The target is a disease resistance protein from Vitis.

Target sequence: MNDPVQVLQALPCLQQLALFRASVVEQMCFETSGFQKLKHLYIGLLMGLKRVNIENGALPQLETLKVGPCPQLEELPLGIRHLTPLTSLEFIDLPEELKLSMIPSKGRNYEIVEHIPNVLFLQRFSRYSTQSLRELAN

Starting nanobody, numbered sequentially rather than by an antibody scheme: QVQLQESGGGLVQAGGSLRLSCAASGSINSNFEMGWYRQAPGKQRELVAVILRGFARYADSVKGRFTISRDNAKNTVYLQMDSLRPEDTAVYYCNAEDVFGPLEAYWGQGTQVTVSS

Predicted structure:
């Protein structure tokens, strides 16, 4: 149940990171001042991952974030609200309840993603389809 | 940019086998998730199998019958299709997506697989 973020986030030059297939990780925490130069992050195929915490000041240069599949994810990472340079957020095979929680004006989690220009929901498992956050409002 | 070229499609009797190949060229590397999707007439394109760094995922309808593999030295992904059924009839498309890139997928032109009863 070791969080690989704790070891890796002090690396001063890391610009891209893919975290996948770690067999026992249930929780991750991206800490303040961690990953100072990271621009692109993928978190997926983590079959036990339940929670991702992002502290204010973590991932200060992050431009793209892709999340999924993470079938046991219980909540959206609320700290996404802190990722102000983020221009692209993609959810891959996100549990339906979590996708619907981001519906503009109705969803409890819309506020955490509203600052992001491009939010997409990619479904791959049963049918290939994409849907933007704006399309979800309709 | 990435170019994908499928081969190996054809006509086969139910119960038979085919092996599809997809050769990738251009700016491709091990951080691309590659795989196969298929589209039957009048239906939407659907996942068949994907592979990323040795981890493979399959649609439920093909588990146990199809096997995806990747030869990184040749930048080629394969789909071994065994125990074929008429419902496997479709155009099969190779797909590649950079796990770090913008929201953009690369697609081949497709190869027809027809399974006769």
């Amino acid at each position: 149940m070791n969080d690989p973020v704790q070891v890796l986030q002090a690396l001063p030059c890391l610009q891209q990171l893919a975290l996948f297939r770690a067999s026992v990780v249930e929780q991750m925490c991206f800490e303040t001042s961690g990953f100072q130069k990271l621009k692109h992050l993928y978190i997926g195929l983590l079959m036990g991952l339940k929670r991702v915490n992002i502290e204010n000041g973590a991932l200060p240069q992050l431009e793209t974030l892709k999340v999924g599949p993470c079938p046991q994810l219980e909540e959206l990472p609320l700290g996404i609200r802190h990722l102000t340079p983020l221009t692209s957020l993609e959810f891959i095979d996100l549990p339906e309840e979590l996708k619907l929680s981001m519906i503009p004006s109705k969803g409890r989690n819309y506020e955490i993603v509203e600052h992001i220009p491009n939010v997409l929901f990619l479904q791959r498992f049963s049918r290939y389809s994409t849907q933007s956050l704006r399309e979800l409002a309709n | 940019q990435v170019q994908l070229q499928e081969s190996g499609g054809g006509l086969v009797q139910a119960g038979g086998s085919l092996r599809l190949s997809c050769a990738a060229s251009g700016s491709i590397n091990s951080n691309f998730e590659m795989g196969w999707y298929r589209q039957a007439p009048g239906k939407q394109r659907e996942l068949v199998a994907v592979i990323l760094r040795g981890f493979a995922r399959y649609a439920d309808s093909v588990k146990g019958r199809f096997t995806i593999s990747r030869d990184n030295a040749k930048n080629t992904v394969y789909l071994q299709m065994d125990s074929l059924r008429p419902e496997d009839t479709a155009v099969y498309y190779c797909n590649a997506e950079d796990v770090f890139g913008p929201l953009e997928a690369y697609w081949g032109q497709g190869t027809q697989v027809t399974v006769s009863s």

All structures and binding outcomes described here are computed, not measured.

The first variant, F55Y/R57Y in the binder's CDR2, ranks better than the starting design. R57 lay against target L45 and formed a salt bridge with target D93, whereas Y57 rests on target M47. The ring at 55 stays beside target R21 and trades target L45 for F20. The pose shifts too, and binder E97 gains a salt bridge with target K66, so neither mutation can be credited alone. Both are carried forward.

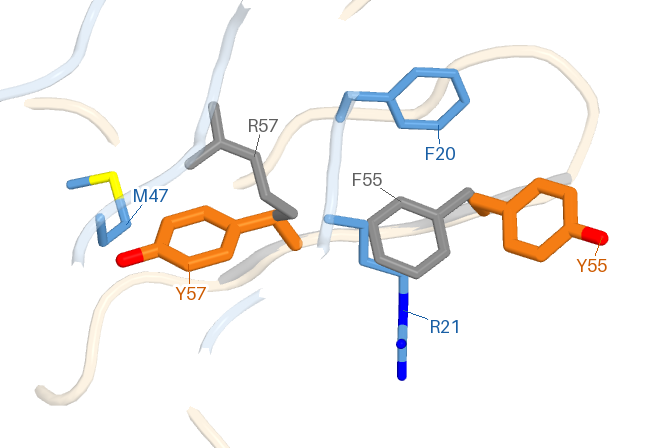
F55Y/R57Y near target F20, R21 and M47, with the old binder laid onto the new pose, old side chains in gray, new ones in orange and target residues in blue. Throughout, dashed lines are the polar contacts of just the one model drawn; some don't hold up in repeat predictions, and the text doesn't count them.

With V99->E in CDR3, predicted binding is weaker than for the best design so far. Like valine, the glutamate touches target Y42 and makes a backbone hydrogen bond to target K66. However, the pose moves and binder E97 loses its salt bridge. A charge may be poorly suited to lying against the tyrosine ring. V99 stays.

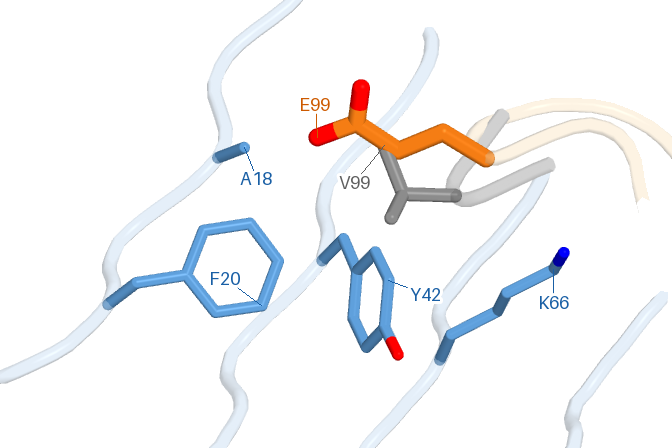
V99->E with target A18, F20, Y42 and K66.

E97->F, also in CDR3, scores far above the best design so far. The salt bridge with target K66 gives way to a ring nestled against target Y42, I92 and K66. Although binder D98 loses a backbone hydrogen bond, covering this largely nonpolar patch appears to be worth more than pairing charges. F97 is adopted.

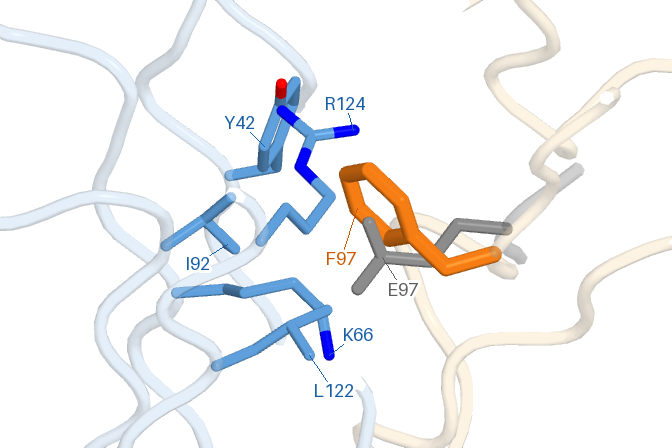
E97->F among target Y42, K66, I92, L122 and R124.

L52F/Y55F/F97I outperforms that design in silico. Binder L52 touched only target F20, while F52 also reaches A18, Y42 and L45. The restored F55 regains target L45. I97 keeps target I92 but exchanges Y42 and K66 for L122 and R124, and binder D98 recovers its backbone bond to target K66. The hydrophobic side chains may simply share the surface better this way. Together with Y57, these mutations now define the best design so far.

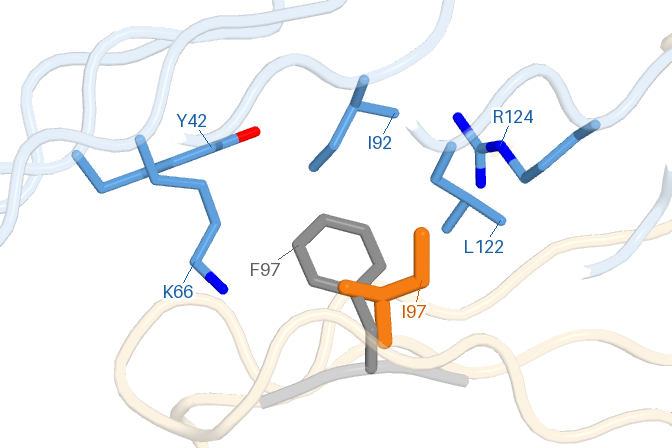
F97->I beside target Y42, K66, I92, L122 and R124.

Reverting one of them, F52->L, leaves the ranking about the same. Leucine holds on to target F20 and L45 while giving up A18 and Y42. The ring's extra reach therefore seems dispensable, and the previous gain probably owed more to position 55, position 97 or both. F52 is retained.

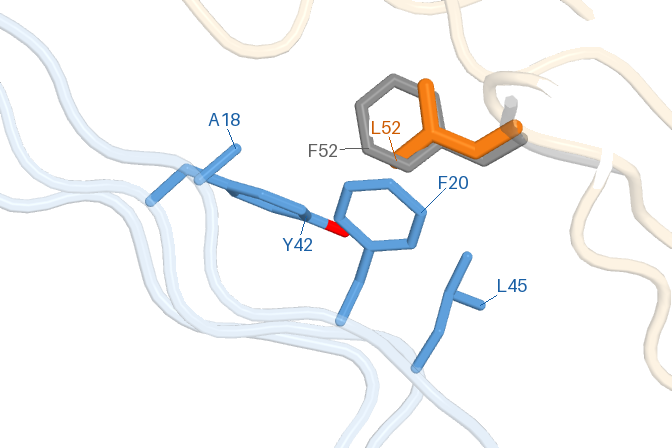
F52->L facing target A18, F20, Y42 and L45.

F55D/F100Y/L103W is predicted to destabilize the complex greatly. D55 only grazes target R21, abandoning the ring's contacts with target F20 and L45. In CDR3, Y100 keeps the phenylalanine's neighbors and adds backbone hydrogen bonds to target H40 and T64. W103 leaves the leucine's place against target L120, F121 and T130 and reaches toward Y42 and R124, in a shifted pose. Lost hydrophobic cover at 55 and excess bulk at 103 are both plausible causes. None is kept.

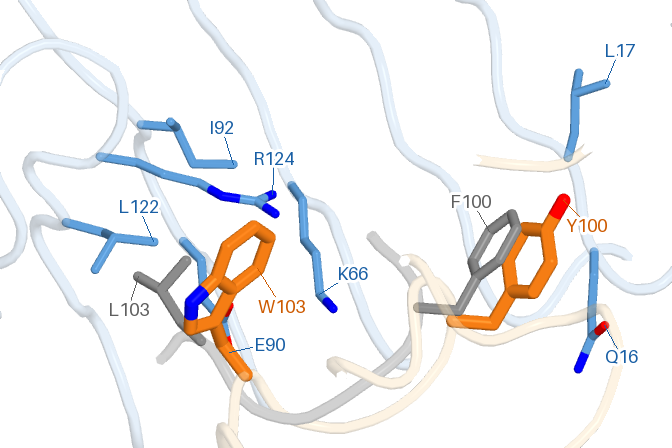
L103W/F100Y with target Q16, L17, K66, E90, I92, L122 and R124.

The pair Y57F/I97N scores below the best design so far. F57 sits on target M47 just as tyrosine did. N97, however, only skims target I92 and R124 and loses L122, all of which isoleucine contacted. A polar amide on this hydrophobic patch is the likelier cost, though it is not tested alone. Both mutations are dropped.

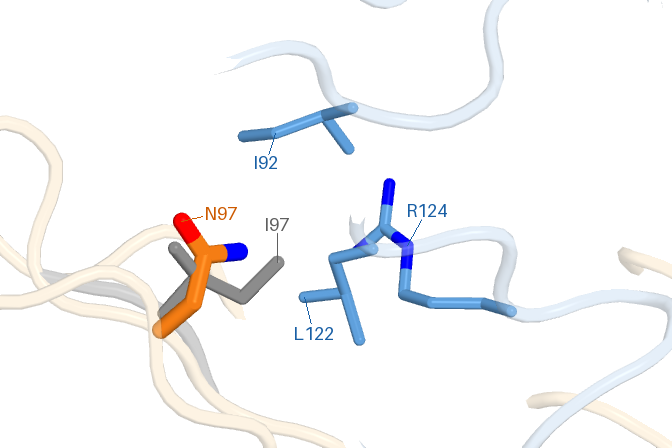
I97->N next to target I92, L122 and R124.

For Y57->I, predicted binding is essentially unchanged. Isoleucine preserves the contact with target M47 and adds target L45, while binder E33 gains a hydrogen bond to target Y42. Position 57 apparently needs no aromatic ring, since a branched hydrophobic side chain serves as well. Y57 remains.

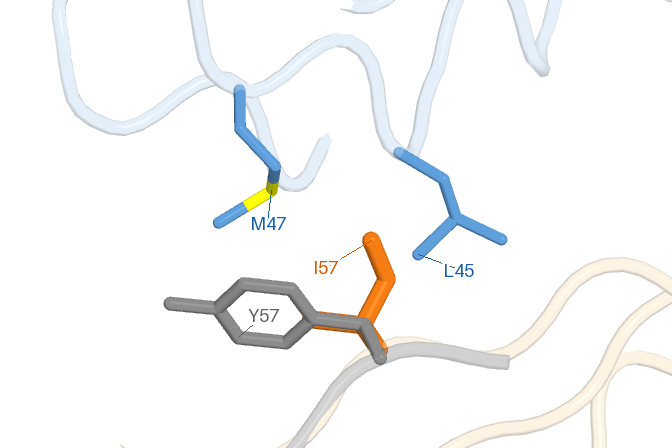
Y57->I alongside target L45 and M47.

F52A/R53Y/Y57K ranks far worse than the best design so far and yields no reliable binding geometry, so its new contacts cannot be read. Alanine removes the ring that spanned target A18, F20, Y42 and L45. Tyrosine replaces an arginine that leaned on target F20, and lysine puts a charge where Y57 met target M47. CDR2 may have lost too much of its hydrophobic face, and the variant is discarded.

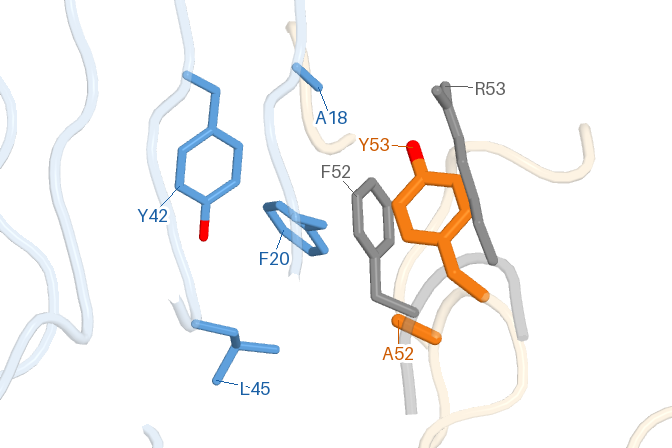
F52A/R53Y with target A18, F20, Y42 and L45.

The single mutation L103->N makes predicted binding much weaker. Leucine lies across target E90, I92, L120, F121, L122 and T130. Asparagine keeps the backbone hydrogen bond to target T130, but its side chain contacts shrink to target E90 and L120. The hydrogen bond survives while the ranking falls, which suggests that the value of L103 lies in its nonpolar side chain. Leucine stays.

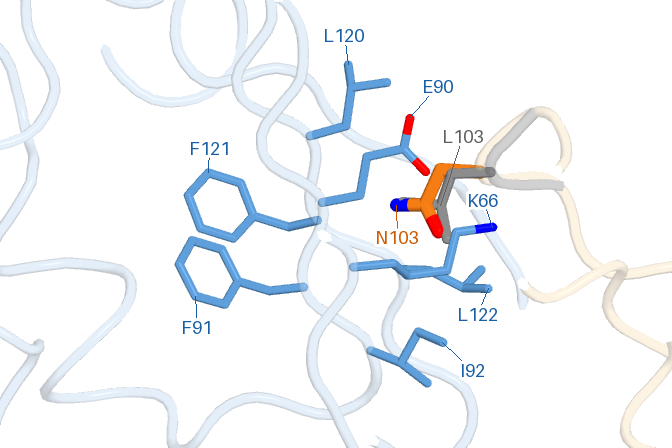
L103->N against target K66, E90, I92, L120, F121 and L122.

P102T/A105Y, on either side of that leucine, underperforms the best design so far by a wide margin in silico. Proline only brushed target K66, and threonine is just as peripheral near target T64, S88 and E90. Y105 touches target L122, as alanine did. The telling change is next door, where binder L103 loses its packing with target E90 and I92. Removing the rigid proline or adding bulk at 105 may unsettle the loop. Neither is carried forward.

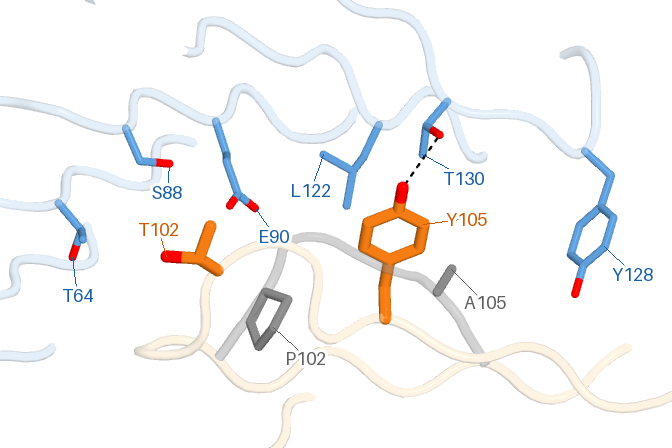
A105Y/P102T near target T64, S88, E90, L122, Y128 and T130.

F52L/F55H/Y57G ranks worse than the best design so far. L52 gives up target A18, H55 keeps target F20 and R21 but loses L45, and G57 has no side chain to cover target M47. Because F52->L was neutral alone, suspicion falls on the more polar histidine, the glycine or both. CDR2 is left as it was.

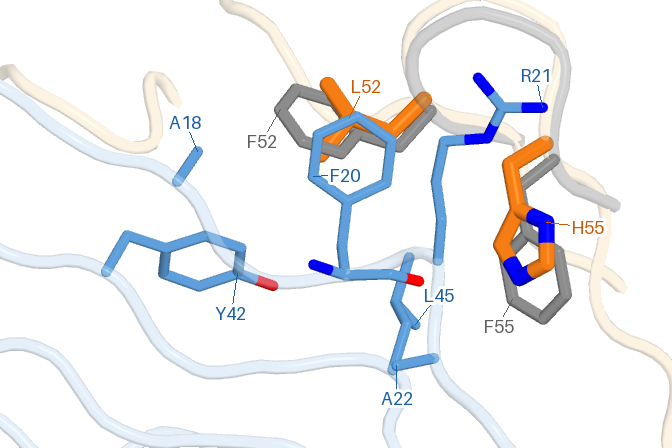
F52L/F55H beside target A18, F20, R21, A22, Y42 and L45.

Next, E33W/F52M scores far below the best design so far. In CDR1, E33 touched target L45 and formed a salt bridge with target R124. Tryptophan contacts both, along with target P69 and I92, but cannot pair with the charge. M52 retains only target F20 from the ring's patch. Losing the salt bridge may be costly, although the methionine could share the blame. The variant is set aside.

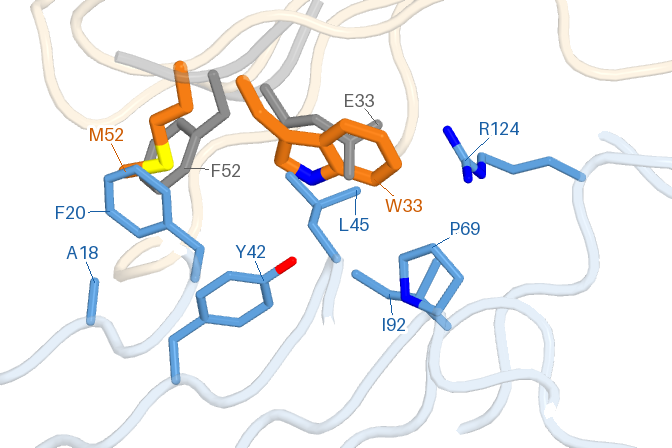
E33W/F52M among target A18, F20, Y42, L45, P69, I92 and R124.

With F55Y/V99E, predicted binding is far weaker, and the binder has no dependable placement. F55 had covered target F20, R21 and L45, and V99 had rested on target Y42. Glutamate at 99 was unfavorable earlier, making it the stronger suspect, while tyrosine at 55 appeared in an improved variant. The added hydroxyl could still contribute in this setting. Neither mutation is kept.

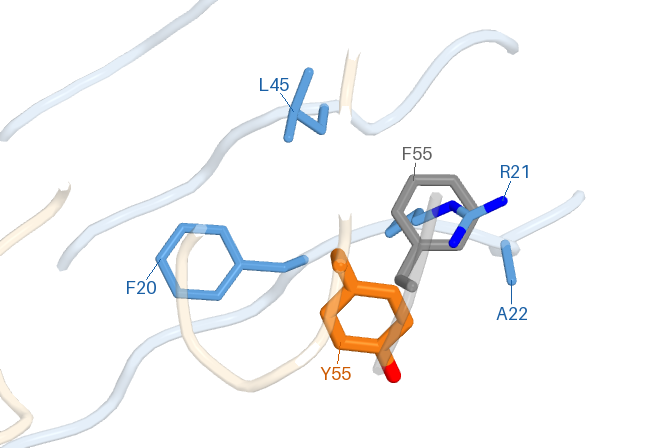
F55->Y with target F20, R21, A22 and L45.

V99T/F100L/L103F is predicted to destabilize the complex severely, again leaving the geometry uncertain. Threonine brings a hydroxyl to the position that faced target Y42. Leucine replaces the ring that lay on target Q16, L17, A18 and H40, and phenylalanine enlarges the side chain that sat by target I92 and L122. Even these fairly conservative changes seem too much for CDR3 in combination, and all are dropped.

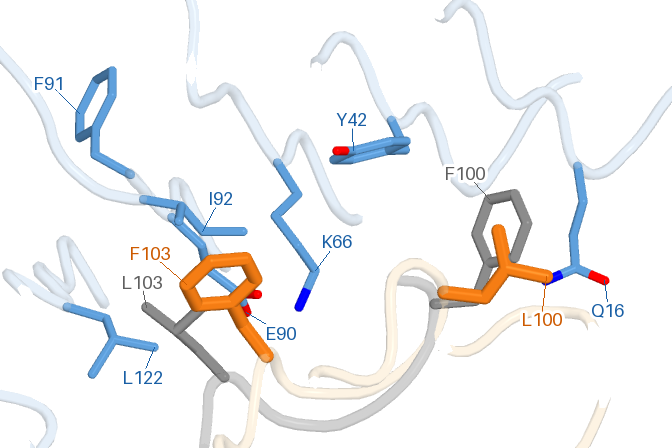
L103F/F100L laid onto the earlier design's pose, near target Q16, Y42, K66, E90, I92 and L122.

G101D/L103Y also ranks far worse, with no trustworthy model of its contacts. G101 made a backbone hydrogen bond to target K66. Aspartate might seem a good partner for that lysine, but it restricts the backbone and brings a negative charge toward the region of target E90. Tyrosine, like the other rings tried at 103, may be too large for the leucine's site. The effects cannot be separated, and G101 and L103 remain.

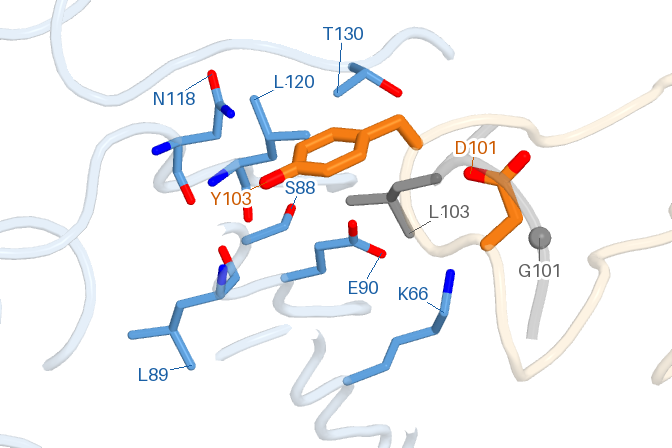
G101D/L103Y laid onto the earlier design's pose, with target K66, S88, E90, N118, L120 and T130.

N95Q/F100L, both in CDR3, underperforms the best design so far in silico. Q95 preserves the asparagine's hydrogen bond to target R124. L100 still meets target Q16 and H40 but no longer reaches L17 or A18. The smaller footprint at 100 is the more likely explanation, though a cost from the longer amide at 95 is not excluded. The variant is not adopted.

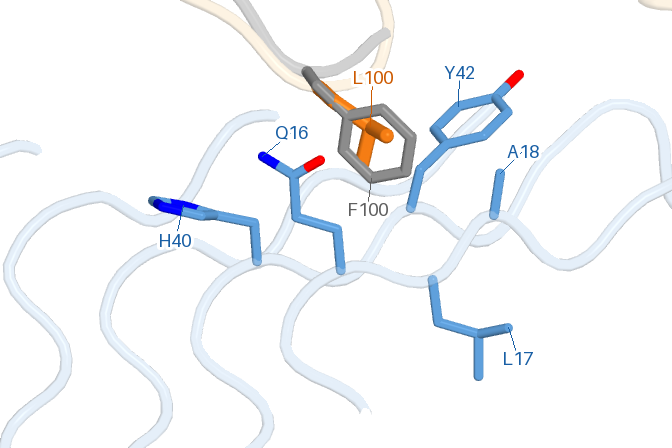
F100->L facing target Q16, L17, A18, H40 and Y42.

F100->Q scores far below the best design so far, and the binder cannot be placed with confidence. Here a single mutation is responsible. A flexible polar amide presumably cannot replace the flat, nonpolar surface that phenylalanine laid over target Q16, L17, A18 and H40. F100 stays.

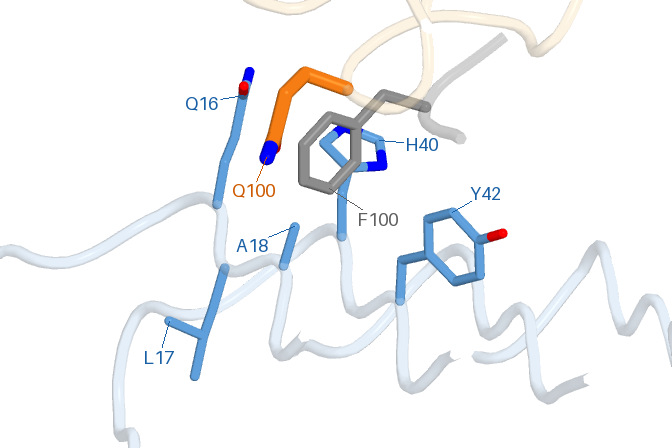
F100->Q with target Q16, L17, A18, H40 and Y42.

The best design overall is the one reached with the fourth variant. It differs from the start by L52F/R57Y/E97I, ranks far better than the starting design and has a confidently predicted interface.

Final sequence: QVQLQESGGGLVQAGGSLRLSCAASGSINSNFEMGWYRQAPGKQRELVAVIFRGFAYYADSVKGRFTISRDNAKNTVYLQMDSLRPEDTAVYYCNAIDVFGPLEAYWGQGTQVTVSS

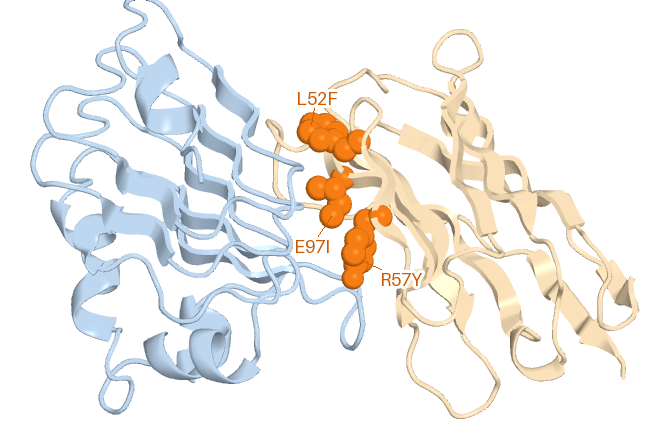
The whole final complex, with the target in pale blue, the binder in pale orange and the side chains that differ from the start as orange spheres.

Against this target, the predictions favor hydrophobic coverage of the strand surface and adjoining loops, led by CDR3. Binder position 97 prefers a nonpolar side chain near target I92, with isoleucine also reaching target L122 and R124. Position 100 favors phenylalanine over target Q16, L17, A18 and H40, and position 103 favors leucine across target I92 and L120 to L122. Valine at 99 suits target Y42. G101, P102 and A105 seem best left alone, though they were changed only in combinations.

CDR2 appears more tolerant, provided it stays hydrophobic. Phenylalanine or leucine at 52 and phenylalanine at 55 cover target F20 and L45, while tyrosine or isoleucine at 57 covers target M47. The favored design also keeps polar contacts, with binder E33 and N95 engaging target R124 and the CDR3 backbone bonding to target K66 and T130.

The predictions argue most directly against glutamate at binder positions 97 and 99 and against polar amides at 100 and 103. With less certainty, they also disfavor aromatic rings at 103, trimming CDR2 to small or charged residues, and trading the E33 salt bridge for bulk.